# Shaping a minibinder against ClpS

The target is the ATP-dependent Clp protease adapter protein ClpS from Corynebacterium diphtheriae.

Target sequence: MYGATNDVNALGVVLSSSMATPSLDEEMAVEVASSENLPWMCIVWDDPVNLMSYVTYVFQTILGYSKKRATELMMQVHTEGKAVVSSGERDKVEADVKKLHTAGLWATMQQGG

Starting binder, 76 residues: MSFFDALKEYGFSDRDVEEIRRMYAEGGGDMSPEEFVREYAREEKRKGRRYHNIEDMPLPVRAYFALRRYERRLRQ

The two are predicted to dock like this:
């Protein structure tokens, strides 16, 4: 409970008949699912230049996939325009994006799960 | 349906589509809209452009991805 206006009531069920301002400890104890806790995703995009075989090679050598899995991801890039090729903590995913950029692929990151 | 109308099915707002139309009018010359976005994306790639987030991608680059999905649907 944050105290001032209670917009949280619009999203959740307010079951307490008492809305007294909680102590500092109670404010800290609010357990709310937050987008900040969701894993990050590394997304590779189908660019107009790179060959499919090169993309597969990069997924194997840079991201460590088997040929079978790298081919599946490359086909998703080709047929859907993009694929999530790694996920996890922000620093890991950012490092993957940078490696893929160095290899000449279009790669972006976004949070979400 | 036109390429620009098809973009709305791929999540482009009316404002986004109008911005792409303006860019096409300025730089498209004799190209079709499809050729324009393909050449735009190729030129961005030739320049070595890197995008950290999707919001960093120019609208014609994002439209190029939609074009590729649209073209694949037509082949079926």
């Amino acid at each position: 409970m944050y105290g001032a206006t209670n917009d949280v009531n619009a999203l959740g069920v307010v079951l307490s008949s008492s809305m007294a301002t909680p102590s500092l400890d109670e404010e800290m104890a609010v357990e709310v699912a937050s987008s900040e806790n969701l894993p990050w995703m590394c997304i590779v995009w189908d660019d107009p230049v790179n060959l499919m075989s090169y993309v597969t090679y990069v997924f194997q050598t840079i991201l460590g996939y088997s040929k079978k899995r790298a081919t599946e991801l490359m086909m998703q890039v080709h047929t859907e325009g993009k694929a999530v090729v790694s996920s996890g903590e922000r620093d890991k995913v950012e490092a993957d994006v940078k490696k893929l950029h160095t290899a000449g692929l279009w790669a972006t990151m976004q949070q979400g799960g | 349906m036109s390429f620009f109308d098809a973009l709305k099915e791929y999540g482009f707002s009316d404002r986004d589509v109008e911005e792409i139309r303006r860019m096409y009018a300025e730089g498209g010359g004799d190209m079709s809209p499809e050729e324009f976005v393909r050449e735009y994306a190729r030129e961005e790639k030739r320049k070595g452009r890197r995008y950290h987030n999707i919001e960093d991608m120019p609208l014609p680059v994002r439209a190029y991805f939609a074009l590729r999905r649209y073209e694949r649907r037509l082949r079926q």

The site on ClpS includes two tryptophans (W45 and W106), an acidic loop (D46 to V49), the stretch from H78 to E80, and a helix bearing H101. The binder faces it with helix 3, helix 4 and the loop between them. Every structure here, and every gain, loss or tie, is estimated by computation rather than measured.

Each mutant is made from the best design so far, called the baseline, and compared with it. Residues below are the binder's unless marked as the target's.

## The connecting loop and its flanks

Problem: What happens with K45W in helix 3, R50V in the loop and L74K in helix 4?

Solution: The mutant ranks far worse and is dropped. K45 originally forms a salt bridge with target D47 and a hydrogen bond to the backbone of target G104, R50 rests on target H101, and L74 has no lasting contact. The mutant cannot be placed reliably, so blaming the lost lysine bonds is only an inference.

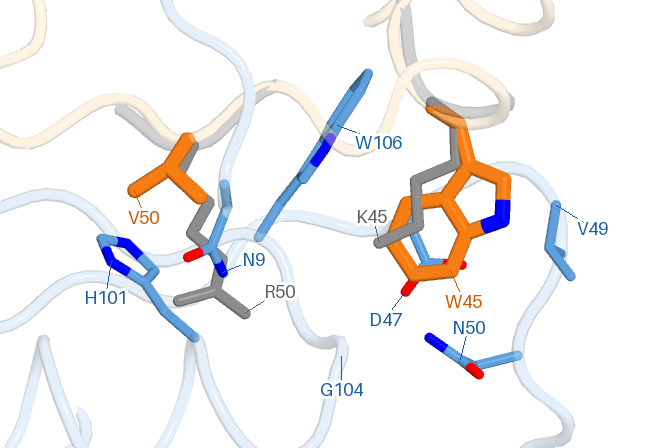
K45W and R50V near target D47, H101 and W106, with the old binder overlaid on the new pose, old side chains gray, new ones orange and target residues blue. Here and below, any dashes link polar atoms that lie close in one sampled model; a bond that most other predictions lack is treated as absent in the text.

Problem: How do the loop mutations H52F and I54V fare?

Solution: They are predicted to be advantageous, and both enter the baseline. Position 52 keeps its backbone hydrogen bond with target M109, while the new ring settles against target V97, K98 and H101. V54 touches target W45 as isoleucine does. The added nonpolar packing may explain the gain, though neither mutation is tested alone.

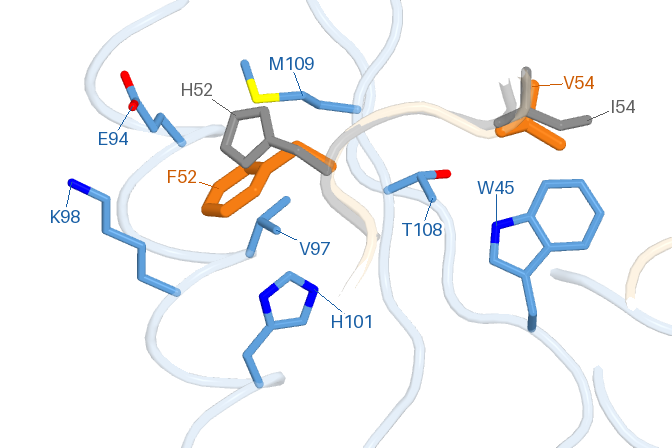
H52F and I54V with target W45, V97, K98, H101 and M109.

## The helices facing the tryptophans and acidic loop

Problem: What does F65L do in helix 4?

Solution: It scores slightly below the baseline, so F65 stays. Leucine still meets target W45 and W106 but loses target D46. A smaller hydrophobic side chain probably fills this space less fully.

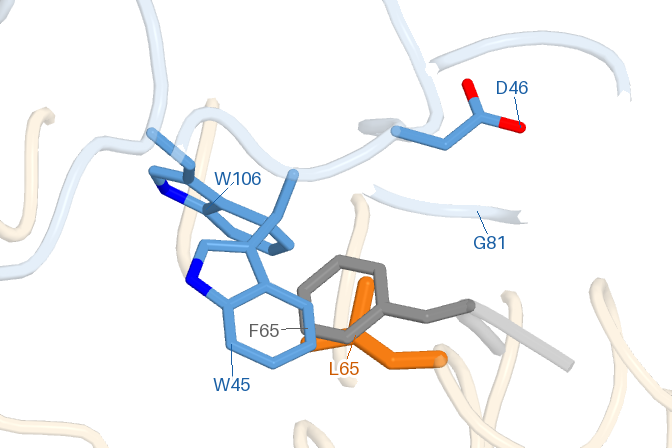
F65L beside target W45, D46 and W106.

Problem: What about F65Q together with A41M in helix 3?

Solution: This pair is predicted to be very damaging and is discarded. M41 adds contact with target D47, but Q65 loses target D46 and W106, keeping only target W45. A polar amide plausibly suits the tryptophans less than phenylalanine or leucine, although M41 may share the blame.

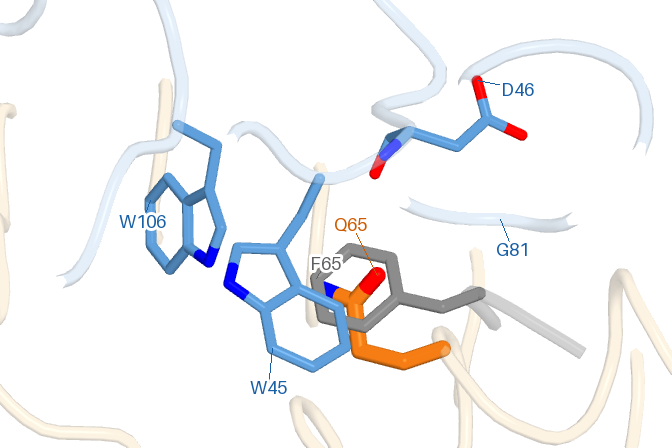
F65Q beside target W45, D46 and W106.

Problem: How does R68Y, one turn along helix 4, compare?

Solution: It ranks far worse, and R68 remains. Arginine makes a salt bridge with target D46 and touches target H78, whereas the mutant has no dependable placement. This single mutation suggests that the aspartate needs a positive partner, which tyrosine cannot supply.

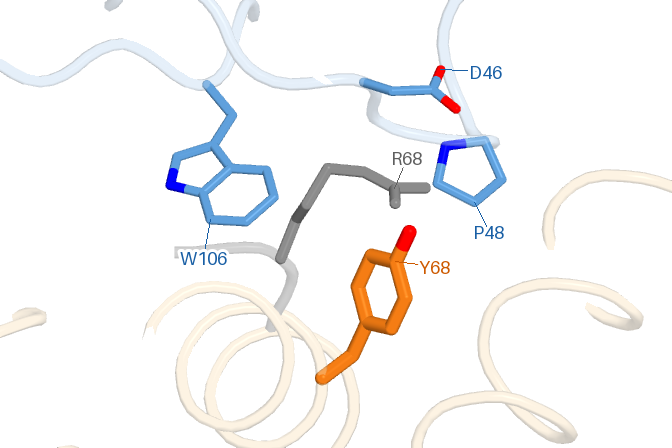
R68Y near target D46, P48 and W106, with the old binder overlaid on the new pose.

Problem: What follows from K45F in helix 3 with the loop mutations G28S and R50S?

Solution: The mutant scores far below the baseline and is set aside. F45 covers much the same surface as lysine but cannot form its bonds to target D47 and G104. S50 still touches target H101 but loses arginine's hydrogen bond to that backbone. Position 28 stays off the interface, so the lost polar bonds are the likelier cause.

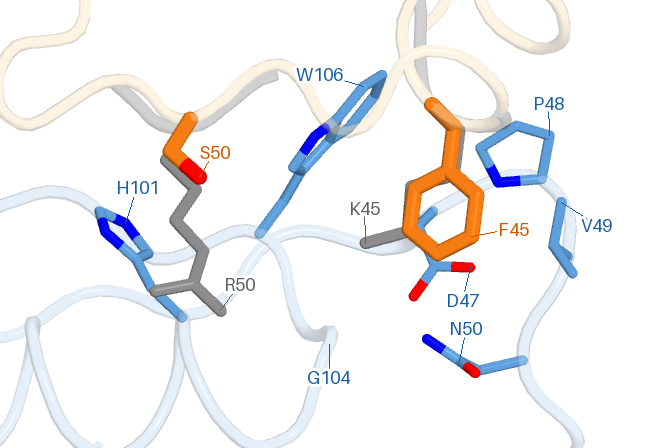
K45F and R50S near target D47, H101 and G104, with the old binder overlaid on the new pose.

## The rim and outer surface

Problem: What is the effect of P60A in helix 4?

Solution: It ranks slightly better and is kept. Neither residue holds a contact with ClpS, so the interface offers no explanation. Alanine may simply suit the helix better.

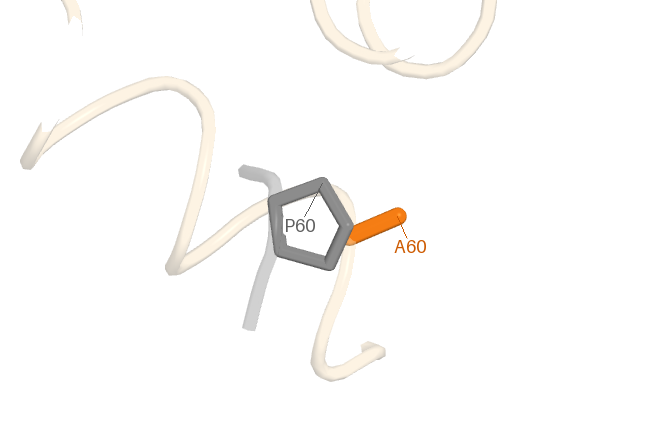
P60A, with no target residue near enough to draw.

Problem: How do S2T near the N-terminus, K8R in helix 1 and G48R in the connecting loop fare?

Solution: Together they are predicted to be slightly helpful, and all carry forward. Positions 2 and 8 stay off the interface, while R48 grazes target H101, T102 and G104, where glycine has no regular partner. Other contacts shift too, including M57 moving from target W45 to target W106, so the source of the gain is uncertain.

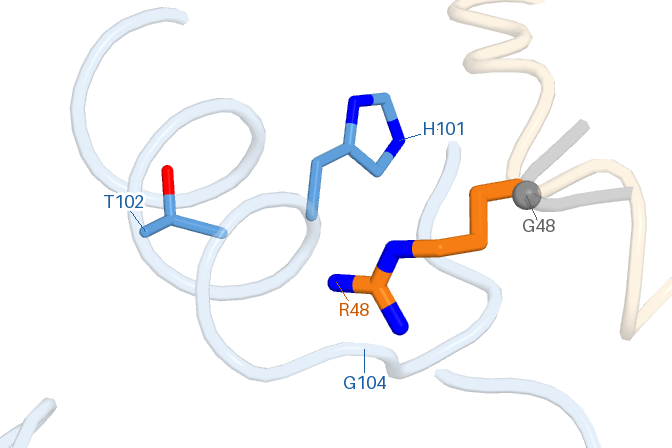
G48R beside target H101, T102 and G104.

Problem: What comes of M1Q at the terminus, G27N in helix 2 and E43R in helix 3?

Solution: They are predicted to be tolerated, ranking about level with the baseline, which stands. None of these positions engages ClpS before or after, which may be why even a charge reversal matters little.

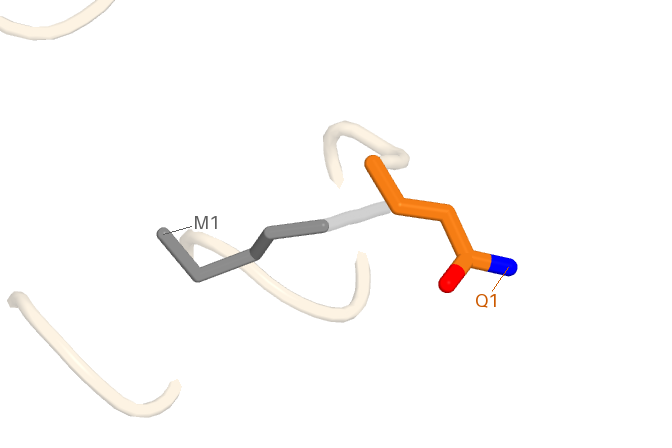
M1Q, with no target residue near enough to draw.

## Around the backbone pairing with target M109

Problem: How does Y24L in helix 2 perform with F52Y and N53S in the loop?

Solution: The mutant scores above the baseline and replaces it. Y52 preserves the ring packing and the backbone bond to target M109. S53, like asparagine, only brushes target T108 and M109, and position 24 remains off the interface. These unchanged contacts leave the gain unexplained.

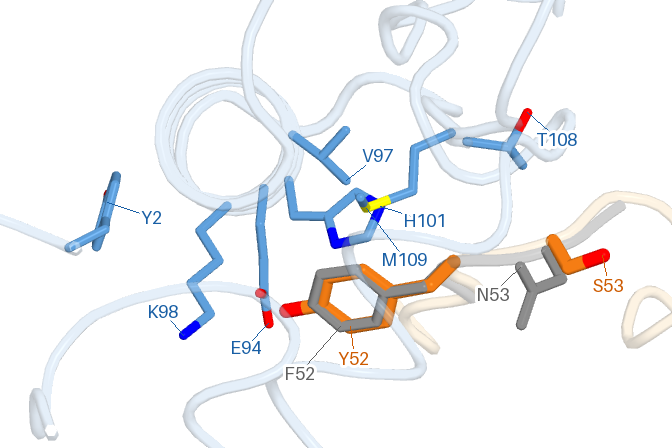
F52Y and N53S with target V97, K98, H101, T108 and M109.

Problem: What about Y10F in helix 1, the reversal L24Y, and S53L?

Solution: The set is predicted to be harmless but brings no clear gain, and is not adopted. Positions 10 and 24 have no lasting target partners, and L53 skims the same residues as serine. The tie hints that F52Y drives the previous gain, without isolating it.

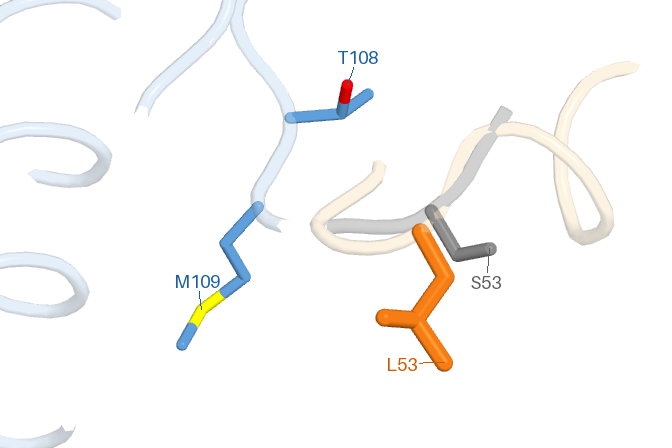
S53L beside target T108 and M109.

Problem: What happens when Y52R joins Y64L and R72S in helix 4?

Solution: The result ranks far worse, leaving the baseline in place. R52 keeps the backbone bond but gives up target V97, K98 and H101, and brings its positive charge near target R90. L64 retains target P48 but loses target D47 and W106. S72 loses all of arginine's contacts, including a salt bridge with target D46. Any of these could contribute.

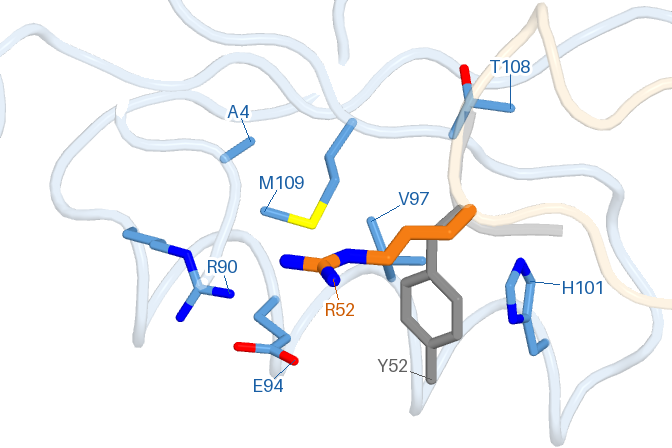
Y52R with target R90, V97, H101 and M109.

## The scaffold and the edges of the site

Problem: How does the reversal T2S fare with V17I and G27A in helix 2?

Solution: It scores about the same, and the baseline is retained. These positions lack persistent target contacts in either form, and the mutations are probably mild enough to spare the fold.

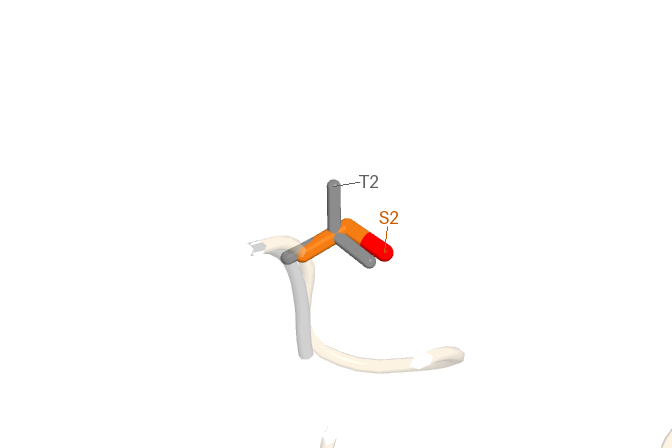
T2S, with no target residue near enough to draw.

Problem: What do R48Y, R50S and M57L do in the connecting loop?

Solution: They are predicted to be very harmful and are not kept. Position 48 trades a hydrogen bond to the backbone of target T102 for packing against target H101. S50 keeps contact with that histidine and hydrogen bonds to it, while L57 leaves target W106 and only grazes target T108. Losing two arginines or the methionine's reach could matter, but their effects cannot be separated.

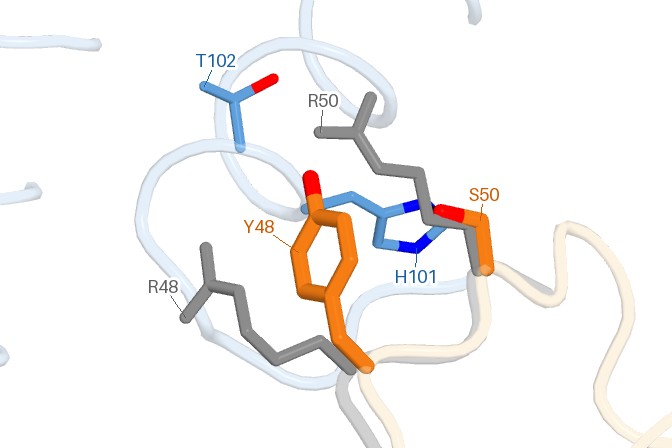
R48Y and R50S near target H101 and T102, with the old binder overlaid on the new pose.

Problem: How does V54Q in the loop perform with V61F and R72Q in helix 4?

Solution: The mutant scores far below the baseline and is dropped. Positions 54 and 61 still meet target W45 and W106, respectively. Q72 hardly reaches target T79, losing the salt bridge with target D46 and hydrogen bonds to the backbone of target H78 and T79. As with R72S, the missing arginine is a plausible but unisolated cause.

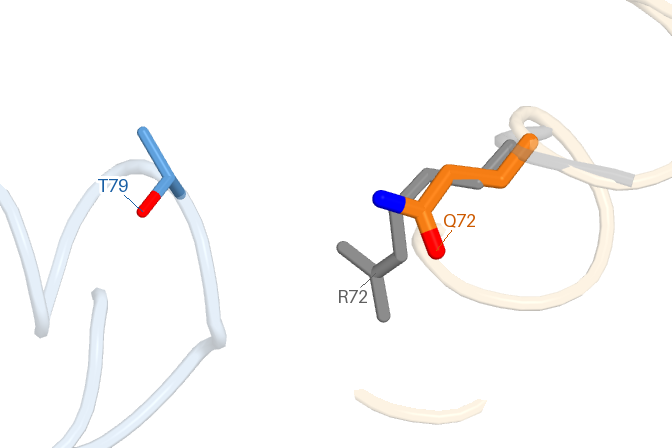
R72Q near target T79, with the old binder overlaid on the new pose.

## The whole interface

The best design is the baseline established by Y24L, F52Y and N53S. It ranks far better than the start and has a confidently predicted interface. In all, it carries S2T, K8R, Y24L, G48R, H52Y, N53S, I54V and P60A.

Final sequence: MTFFDALREYGFSDRDVEEIRRMLAEGGGDMSPEEFVREYAREEKRKRRRYYSVEDMPLAVRAYFALRRYERRLRQ

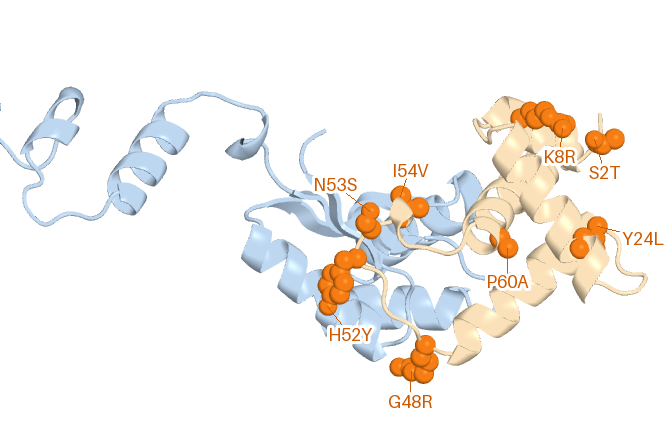
The final complex, with the target pale blue, the binder pale orange and side chains that differ from the start as orange spheres.

The predictions favor long, positive side chains facing the target's acidic loop: R68 and R72 at target D46, and K45 between target D47 and G104. Only R68 is tested alone. They also favor hydrophobic cover for target W45 and W106, with phenylalanine slightly preferred to leucine at 65, and V54, M57, V61 and Y64 alongside.

In the loop, the better-ranked designs have phenylalanine or tyrosine at 52, lying against target V97, K98 and H101 while the backbone pairs with target M109. Arginines at 48 and 50 sit by target T102 and H101.

Positions off the interface appear more forgiving. At the interface, the predictions argue against swapping the positive side chains for aromatic or neutral polar ones, placing a polar residue at 65, or putting a positive charge at 52.